# Side-chain swaps in a minibinder against a Rieske domain protein

The target was a Rieske [2Fe-2S] domain protein from Sphingobacterium.

Target sequence: MQWIEIPSQFLNKPEEIRLVKVPGLNFCLTKQDGAWVAFSEKCPHAGAPLSTGWCEEGRVICPYHRHAFSLKTGRGDPGQGNFVNLYPLKQDQGKWFVGIDKKWWQKLF

Starting minibinder sequence: SEALFRRVVEMMIDLLENEPEKRDEILDDMVQMFHQYGGPGRREFAEEAIAKMRARGIDVDLEDFRRRVLQ

Here is the predicted structure of the unmutated complex.
Amino acid sequence: MQWIEIPSQFLNKPEEIRLVKVPGLNFCLTKQDGAWVAFSEKCPHAGAPLSTGWCEEGRVICPYHRHAFSLKTGRGDPGQGNFVNLYPLKQDQGKWFVGIDKKWWQKLF
Amino acid sequence: SEALFRRVVEMMIDLLENEPEKRDEILDDMVQMFHQYGGPGRREFAEEAIAKMRARGIDVDLEDFRRRVLQ
């Protein structure tokens, strides 16, 4: 697991879904029920940027076709058959980090 | 090092040949690897890889690979 610091400017608007770009990962970041959550940049259905969507009842809603995904599990609503990734987050000394799994070939470099 | 990069390219070409059901995923990984670790030799490495994949009869869109690596 590689931990990458999230620049603090992306933490200043917790109600928004922010697109965060760090080395090795683009992802969406928002705060839900008092907790930060990090998830896939793009909707798995049609590739829409999820940062242009909104959250309802613990789910992120894609703006194109209203596919919805649980921010607790990443699973799509019943009948969708899809999911988004949820990326781990940790706090250390007042800073926030996103975790990425390196691919096997990245570990060789 | 360039030698390491070439060796990992060979391993990925072996995977393309031996795991046809994952060819799209492996090709996407190859493009990413070239961008992240190909360095100044990226064009030369890409043409080497294309020649090897063509010689081994690997059924992928080699012009698409070239374009994606070099953009």

All structures and effects described here were computed with a structural model, so they are plausible predictions that no measurement has confirmed.

## 1. Q32L+Q36L

Two glutamines on the binder's helix 2 became leucines. Gln32 had rested against the target's Trp105, and Gln36 had formed a hydrogen bond with the target's Gln106.

The predicted effect was positive, and this mutant became the reference, the design on which further swaps were made and judged. The binder shifted, and Leu32 reached target residues Pro23, Gly24 and Lys103 as well as Trp105, while Leu36 only grazed the surface. The binder's Asp29 gained a hydrogen bond to target Trp105, and its Val31 and His35 met target Pro23, although its Val8 and Tyr37 lost some contacts. Nonpolar packing by Leu32 is a plausible source of the gain, but neither swap was tested alone.

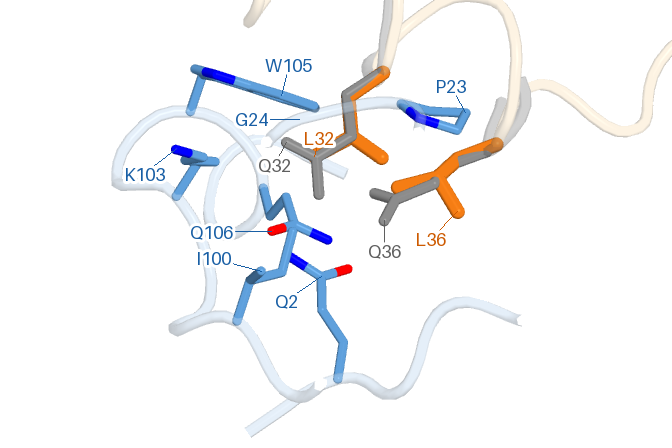
Q32L+Q36L near target Pro23, Gly24, Lys103, Trp105 and Gln106, with the old binder laid onto the new pose, old side chains in gray, new ones in orange and target residues in blue. These views use one predicted model apiece and draw its polar contacts as dashes; a bond that most other predictions lack is treated as absent in the text.

## 2. M12L+H35F

Met12 on the binder's helix 1, which touched the target's Trp104 and Trp105, became leucine. His35 on helix 2, which touched the target's Pro23, became phenylalanine.

The pair was computed to be about neutral, and the reference stayed as it was. Leu12 retained only Trp104, while Phe35 covered the target's Ile4 as well as Pro23. Elsewhere, binder Tyr37 gained contact with target Trp105 and Phe109, and binder Leu32 lost Pro23. Gains and losses may have cancelled out.

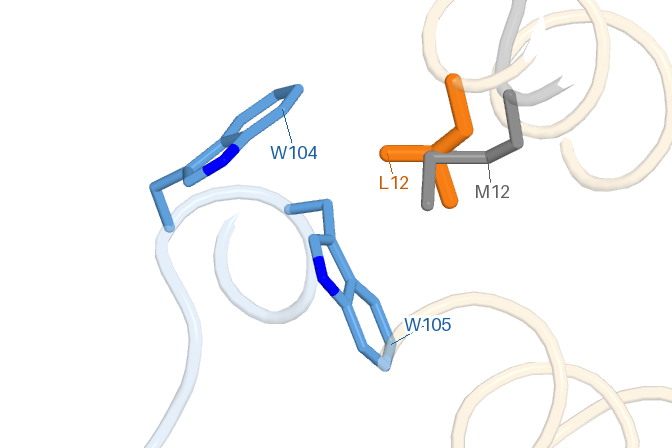
M12L beside the target's Trp104 and Trp105.

## 3. H35Y

The binder's His35, still lying against the target's Pro23, was swapped for tyrosine.

This was computed to be favorable, and Tyr35 was carried forward. Its ring touched both Ile4 and Pro23 of the target. Binder Tyr37 also settled against target Trp105 and Gln106, forming a hydrogen bond with the latter, while binder Val31 lost Pro23. A larger aromatic ring probably suited this nonpolar patch. Phenylalanine had reached the same residues without a net gain, but it came with M12L, so the difference could not be assigned to the tyrosine hydroxyl.

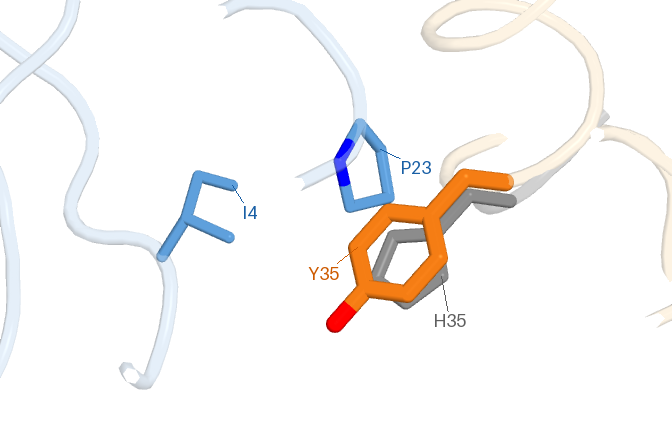
H35Y with the target's Ile4 and Pro23.

## 4. D29M+Y35L

This mutant put methionine at position 29 and leucine at position 35 of helix 2. The binder's Asp29 had made a salt bridge with target Lys103 and a hydrogen bond with target Trp105, while its Tyr35 had covered target Ile4 and Pro23.

The predicted effect was strongly negative, and both swaps were dropped. The binder could no longer be placed reliably, so there were no new contacts to read. Methionine cannot reproduce the polar interactions of aspartate, and leucine offers less surface than tyrosine. Either loss, or both, could have been responsible.

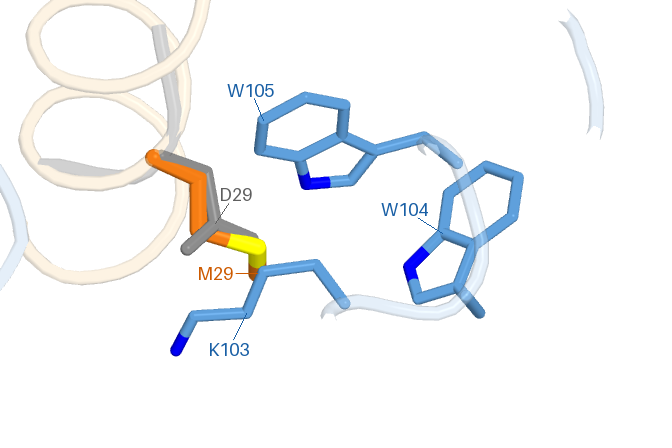
D29M laid onto the earlier design's pose, near target Lys103, Trp104 and Trp105.

## 5. L32E+L36M

Binder Leu32, nestled among the target's Pro23, Gly24, Lys103 and Trp105, became glutamate. Binder Leu36, which only brushed the target's Gln2 and Gln106, became methionine.

The mutant was computed to be highly unfavorable and was not kept. Its position on the target was uncertain. Although Lys103 might seem a natural partner for glutamate, a charge in this largely nonpolar site would probably have had to shed water at considerable cost. A contribution from L36M could not be excluded.

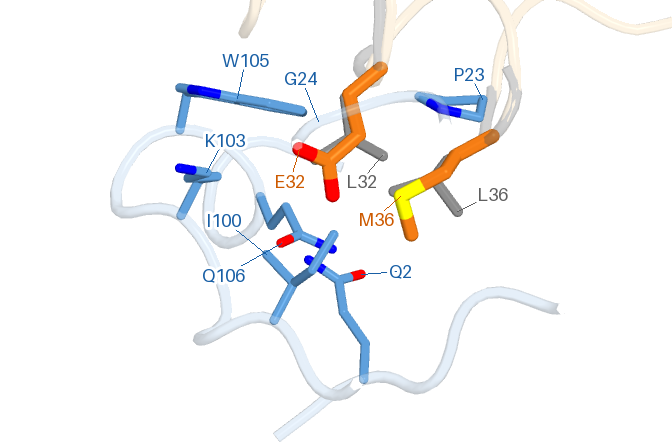
L32E+L36M laid onto the earlier design's pose, with target residues including Gln2, Pro23, Gly24, Lys103 and Trp105.

## 6. L32T

Threonine replaced the binder's Leu32, which spanned from the target's Pro23 and Gly24 to its Lys103 and Trp105.

This single swap had a large negative predicted effect, so leucine stayed. No dependable arrangement of the complex emerged. Threonine is shorter, more polar and less suited to a helix than leucine, and it probably failed to fill the space between the two target segments. Position 32 was therefore sensitive even when no charge was introduced.

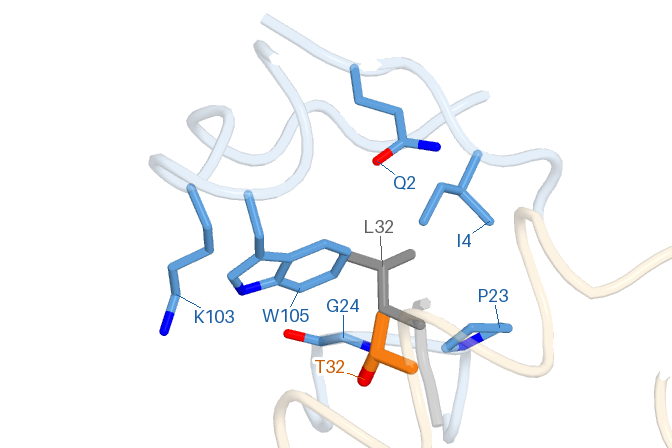
L32T among target Pro23, Gly24, Lys103 and Trp105, with Gln2 and Ile4 also drawn.

## 7. V8W+Y37T

Val8 on the binder's helix 1, which touched target Leu108 and Phe109, became tryptophan. Tyr37 on helix 2, which lay against target Trp105, Gln106 and Phe109 and hydrogen-bonded to Gln106, became threonine.

Together the swaps were computed to be very unfavorable, and the reference was unchanged. The model could not settle on a placement. Tryptophan may have been too bulky for the space that valine filled, and threonine too small to replace an aromatic ring, but the two effects could not be separated.

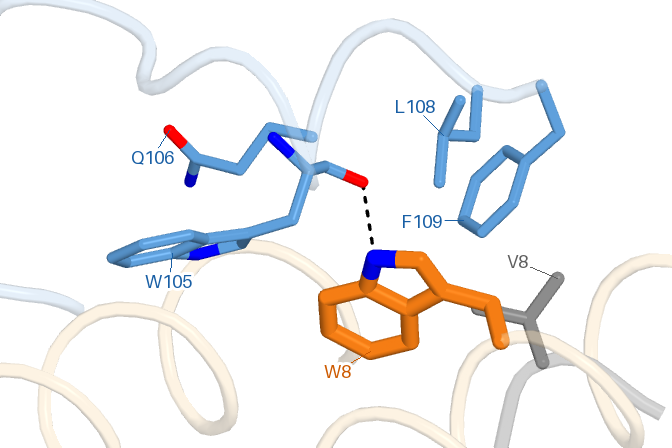
V8W near target Trp105, Gln106, Leu108 and Phe109.

## 8. V8R

Here arginine took the place of the binder's Val8, next to the target's Leu108 and Phe109.

The predicted effect was sharply negative, and valine was retained. The mutant had no trustworthy bound structure. A long, charged side chain was probably a poor match for two hydrophobic partners. A need for something compact and nonpolar at position 8 would fit both this result and the mutant containing tryptophan.

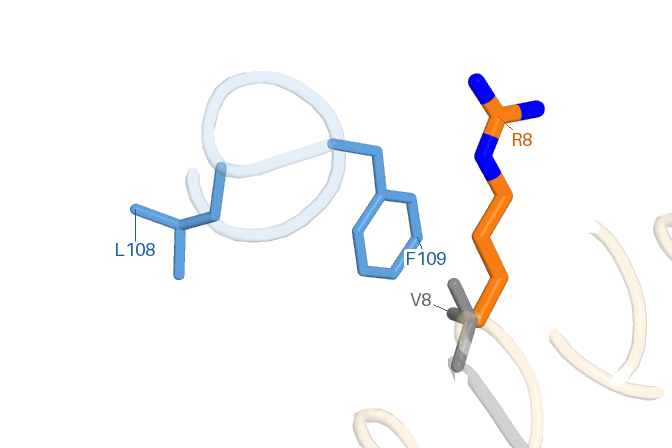
V8R beside the target's Leu108 and Phe109.

## 9. M33V

Met33, on the binder's helix 2, lay against the rings of the target's Trp105 and Phe109. It was swapped for valine.

Valine was computed to be strongly unfavorable and was discarded. With the binder's placement unresolved, the reason could only be inferred. Valine is hydrophobic, but it is short and branches close to the backbone, so it may have lacked the reach to fit well against both rings.

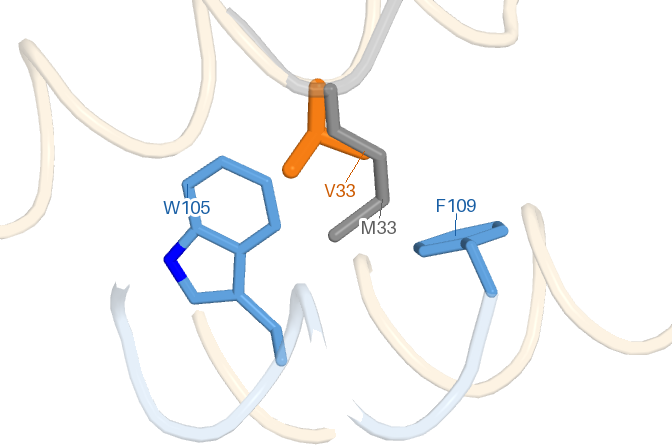
M33V with the target's Trp105 and Phe109.

## 10. L32E+Y37L

Glutamate again replaced binder Leu32, the neighbor of target Pro23, Gly24, Lys103 and Trp105. At the same time, leucine replaced binder Tyr37, which touched target Trp105, Gln106 and Phe109.

The predicted effect was heavily negative, and neither swap was adopted. No convincing complex was obtained. Both mutants containing Glu32 had fared badly, consistent with a cost for charge there, though each carried a second swap. This one also removed the hydroxyl available for hydrogen bonding at position 37.

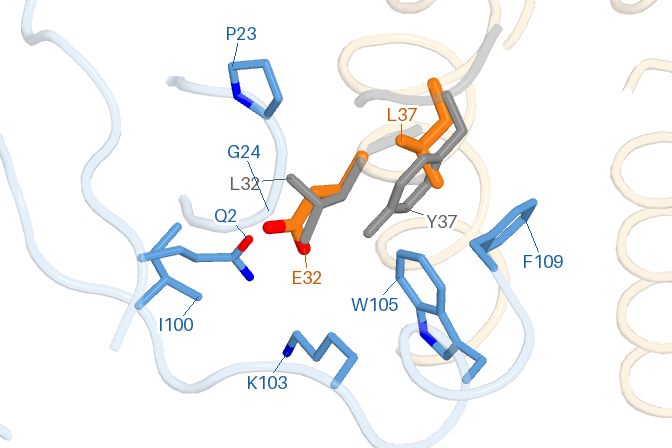
L32E+Y37L laid onto the earlier design's pose, near target Pro23, Gly24, Lys103, Trp105 and Phe109.

## 11. M33Y

The binder's Met33, in contact with target Trp105 and Phe109, became tyrosine.

The swap was computed to be very unfavorable, leaving the reference in place. The mutant could not be positioned with any certainty. Aromatic partners do not guarantee room for another ring: tyrosine is wider and stiffer than methionine, and its hydroxyl may have had no partner in this site.

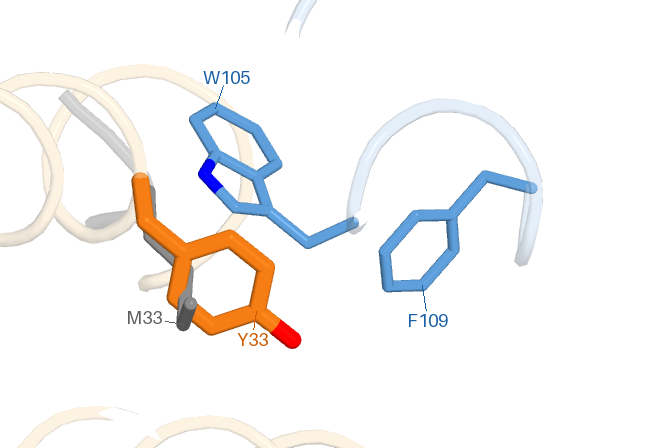
M33Y next to the target's Trp105 and Phe109.

## 12. M33F

Phenylalanine, which is tyrosine without the hydroxyl, replaced the binder's Met33 against target Trp105 and Phe109.

Its predicted effect was also strongly negative, and methionine remained. Again there was no reliable placement. The hydroxyl was thus unlikely to be the whole explanation for the tyrosine result, and the bulk or rigidity of the ring was a more likely shared cause.

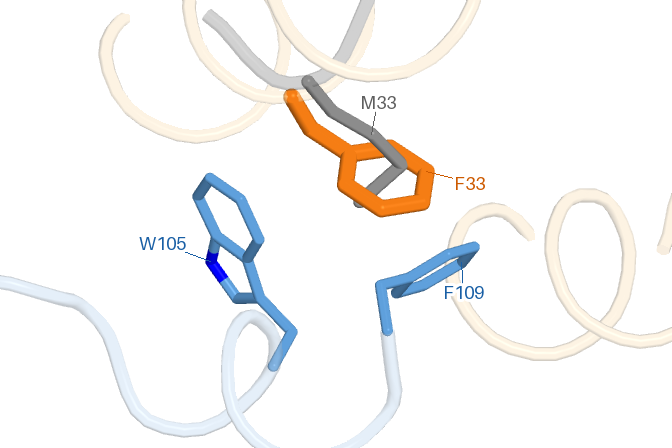
M33F alongside target Trp105 and Phe109.

## 13. M11V+Y37D

Met11 on the binder's helix 1, which touched target Trp104 and Leu108, became valine. Binder Tyr37, which touched target Trp105, Gln106 and Phe109, became aspartate.

This mutant was computed to be highly unfavorable and was set aside. Its contacts could still be read: Val11 kept only Trp104, and Asp37 only Phe109. Binder Leu15 lost target Trp104, binder Asp29 lost its hydrogen bond to target Trp105, and the contacts of binder Leu4 and Val8 were rearranged. The shorter side chains probably left the target's hydrophobic helix less well covered, with a charge beside Phe109 as a possible further cost.

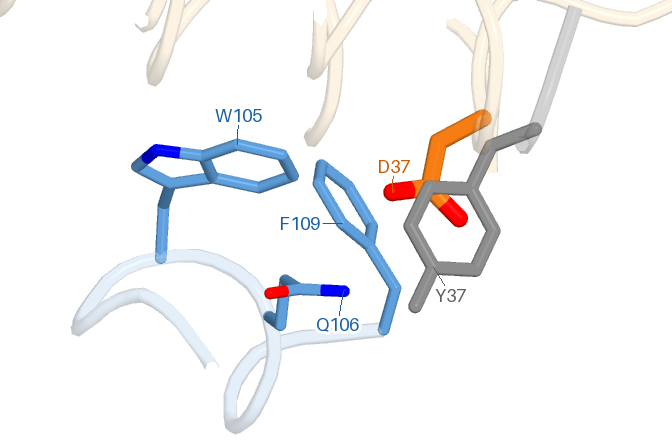
Y37D with target Trp105, Gln106 and Phe109.

## 14. M33I+Y37I

Isoleucine replaced both Met33 and Tyr37 of the binder. Each had touched the target's Trp105 and Phe109, and Tyr37 had also hydrogen-bonded to its Gln106.

A large negative effect was predicted, so the reference stood. Ile33 still met both rings, but Ile37 reached only Phe109. Among other shifts, binder Val8 and Met11 lost target Leu108, and binder Leu15 lost target Trp104. The missing tyrosine interactions offered one explanation. However, isoleucine branches as valine does, so Ile33 may have fitted poorly despite keeping its partners.

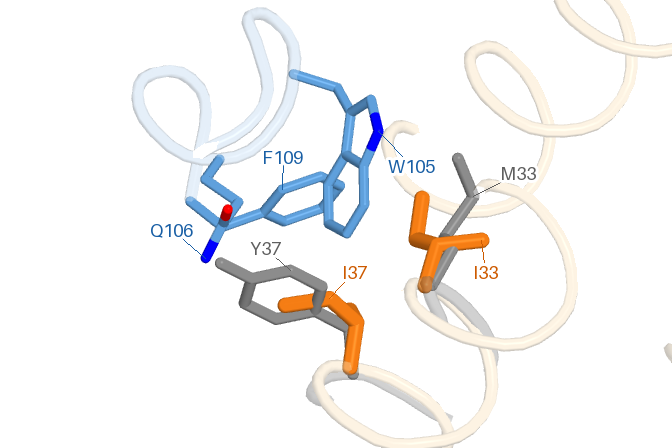
M33I+Y37I beside target Trp105, Gln106 and Phe109.

## 15. D28N+R68L

Asp28 on the binder's helix 2 became asparagine, and Arg68 on its helix 4 became leucine. Neither had made lasting contact with the target.

The pair was computed to be favorable and became the new reference. Asn28 lay against the target's Gly24, and their backbones formed a hydrogen bond. Binder Val31 regained target Pro23, while Leu68 made no steady contact. Because the new bond used backbone atoms, any benefit from the asparagine side chain was probably indirect, perhaps allowing a closer approach once the charge was gone. R68L may also have contributed through the binder's own fold.

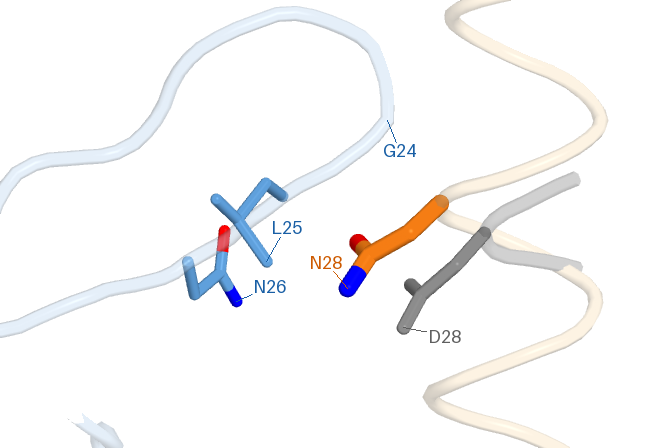
D28N near the target's Gly24, Leu25 and Asn26.

## 16. M53I

Met53, on the binder's helix 3 and without any persistent target contact, was swapped for isoleucine.

The predicted effect was positive, and the swap was kept. Ile53 did not engage the target either, so the contacts did not explain the gain. Altered packing within the binder was one possibility.

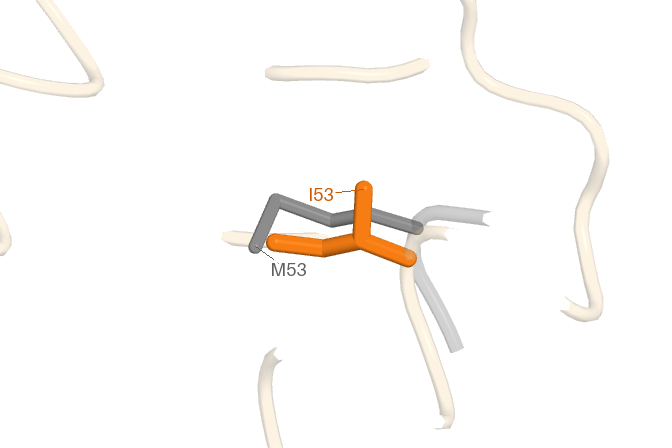
M53I, with no target residue close enough to be drawn.

## The final design

The best design combined Q32L+Q36L+H35Y+D28N+R68L+M53I. It was computed to be far more favorable than the starting binder, and its interface was predicted with confidence.

Final sequence: SEALFRRVVEMMIDLLENEPEKRDEILNDMVLMFYLYGGPGRREFAEEAIAKIRARGIDVDLEDFRRLVLQ

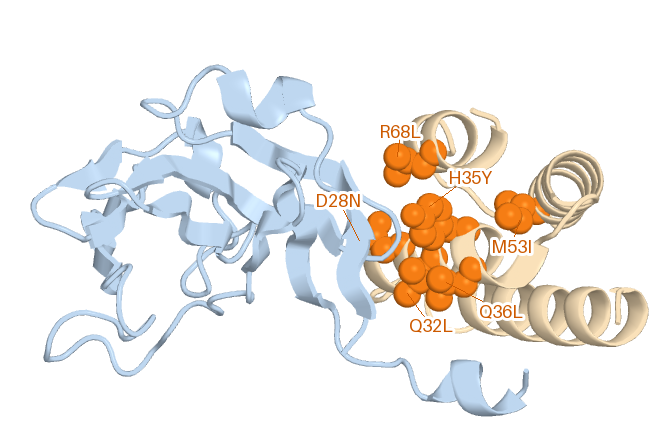
The whole final complex, with the target in pale blue, the binder in pale orange and the side chains that differ from the start as orange spheres.

## What this target wants from a binder

The predictions favored a close hydrophobic cover over the target's Trp104, Trp105, Leu108 and Phe109. The binder supplied it with Leu4, Phe5, Val8, Met11, Met12 and Leu15 on helix 1, and Met33 and Tyr37 on helix 2. Single swaps gave the clearest evidence, favoring compact, nonpolar valine at position 8 and flexible methionine at 33. They also favored leucine at 32, bridging target Trp105 and Pro23, and tyrosine at 35, covering target Ile4 and Pro23. Tyrosine appeared preferable at 37 too, although it was only ever replaced alongside another swap.

Polar contacts bordered this cover. Binder Asp29 paired with target Lys103 and Trp105, binder Tyr37 with target Gln106, and the backbone of binder Asn28 with target Gly24. The final model also showed a salt bridge from binder Asp64 to target Lys21, which no swap tested.

The predictions argued against arginine at binder position 8, a short polar residue at 32, and aromatic rings or valine at 33. Paired swaps added more tentative warnings against bulk at 8, charge at 32, smaller residues at 37 and loss of the aspartate at 29. Hydrophobic character alone was not enough, and the favored side chains appeared to match each site in length and shape as well.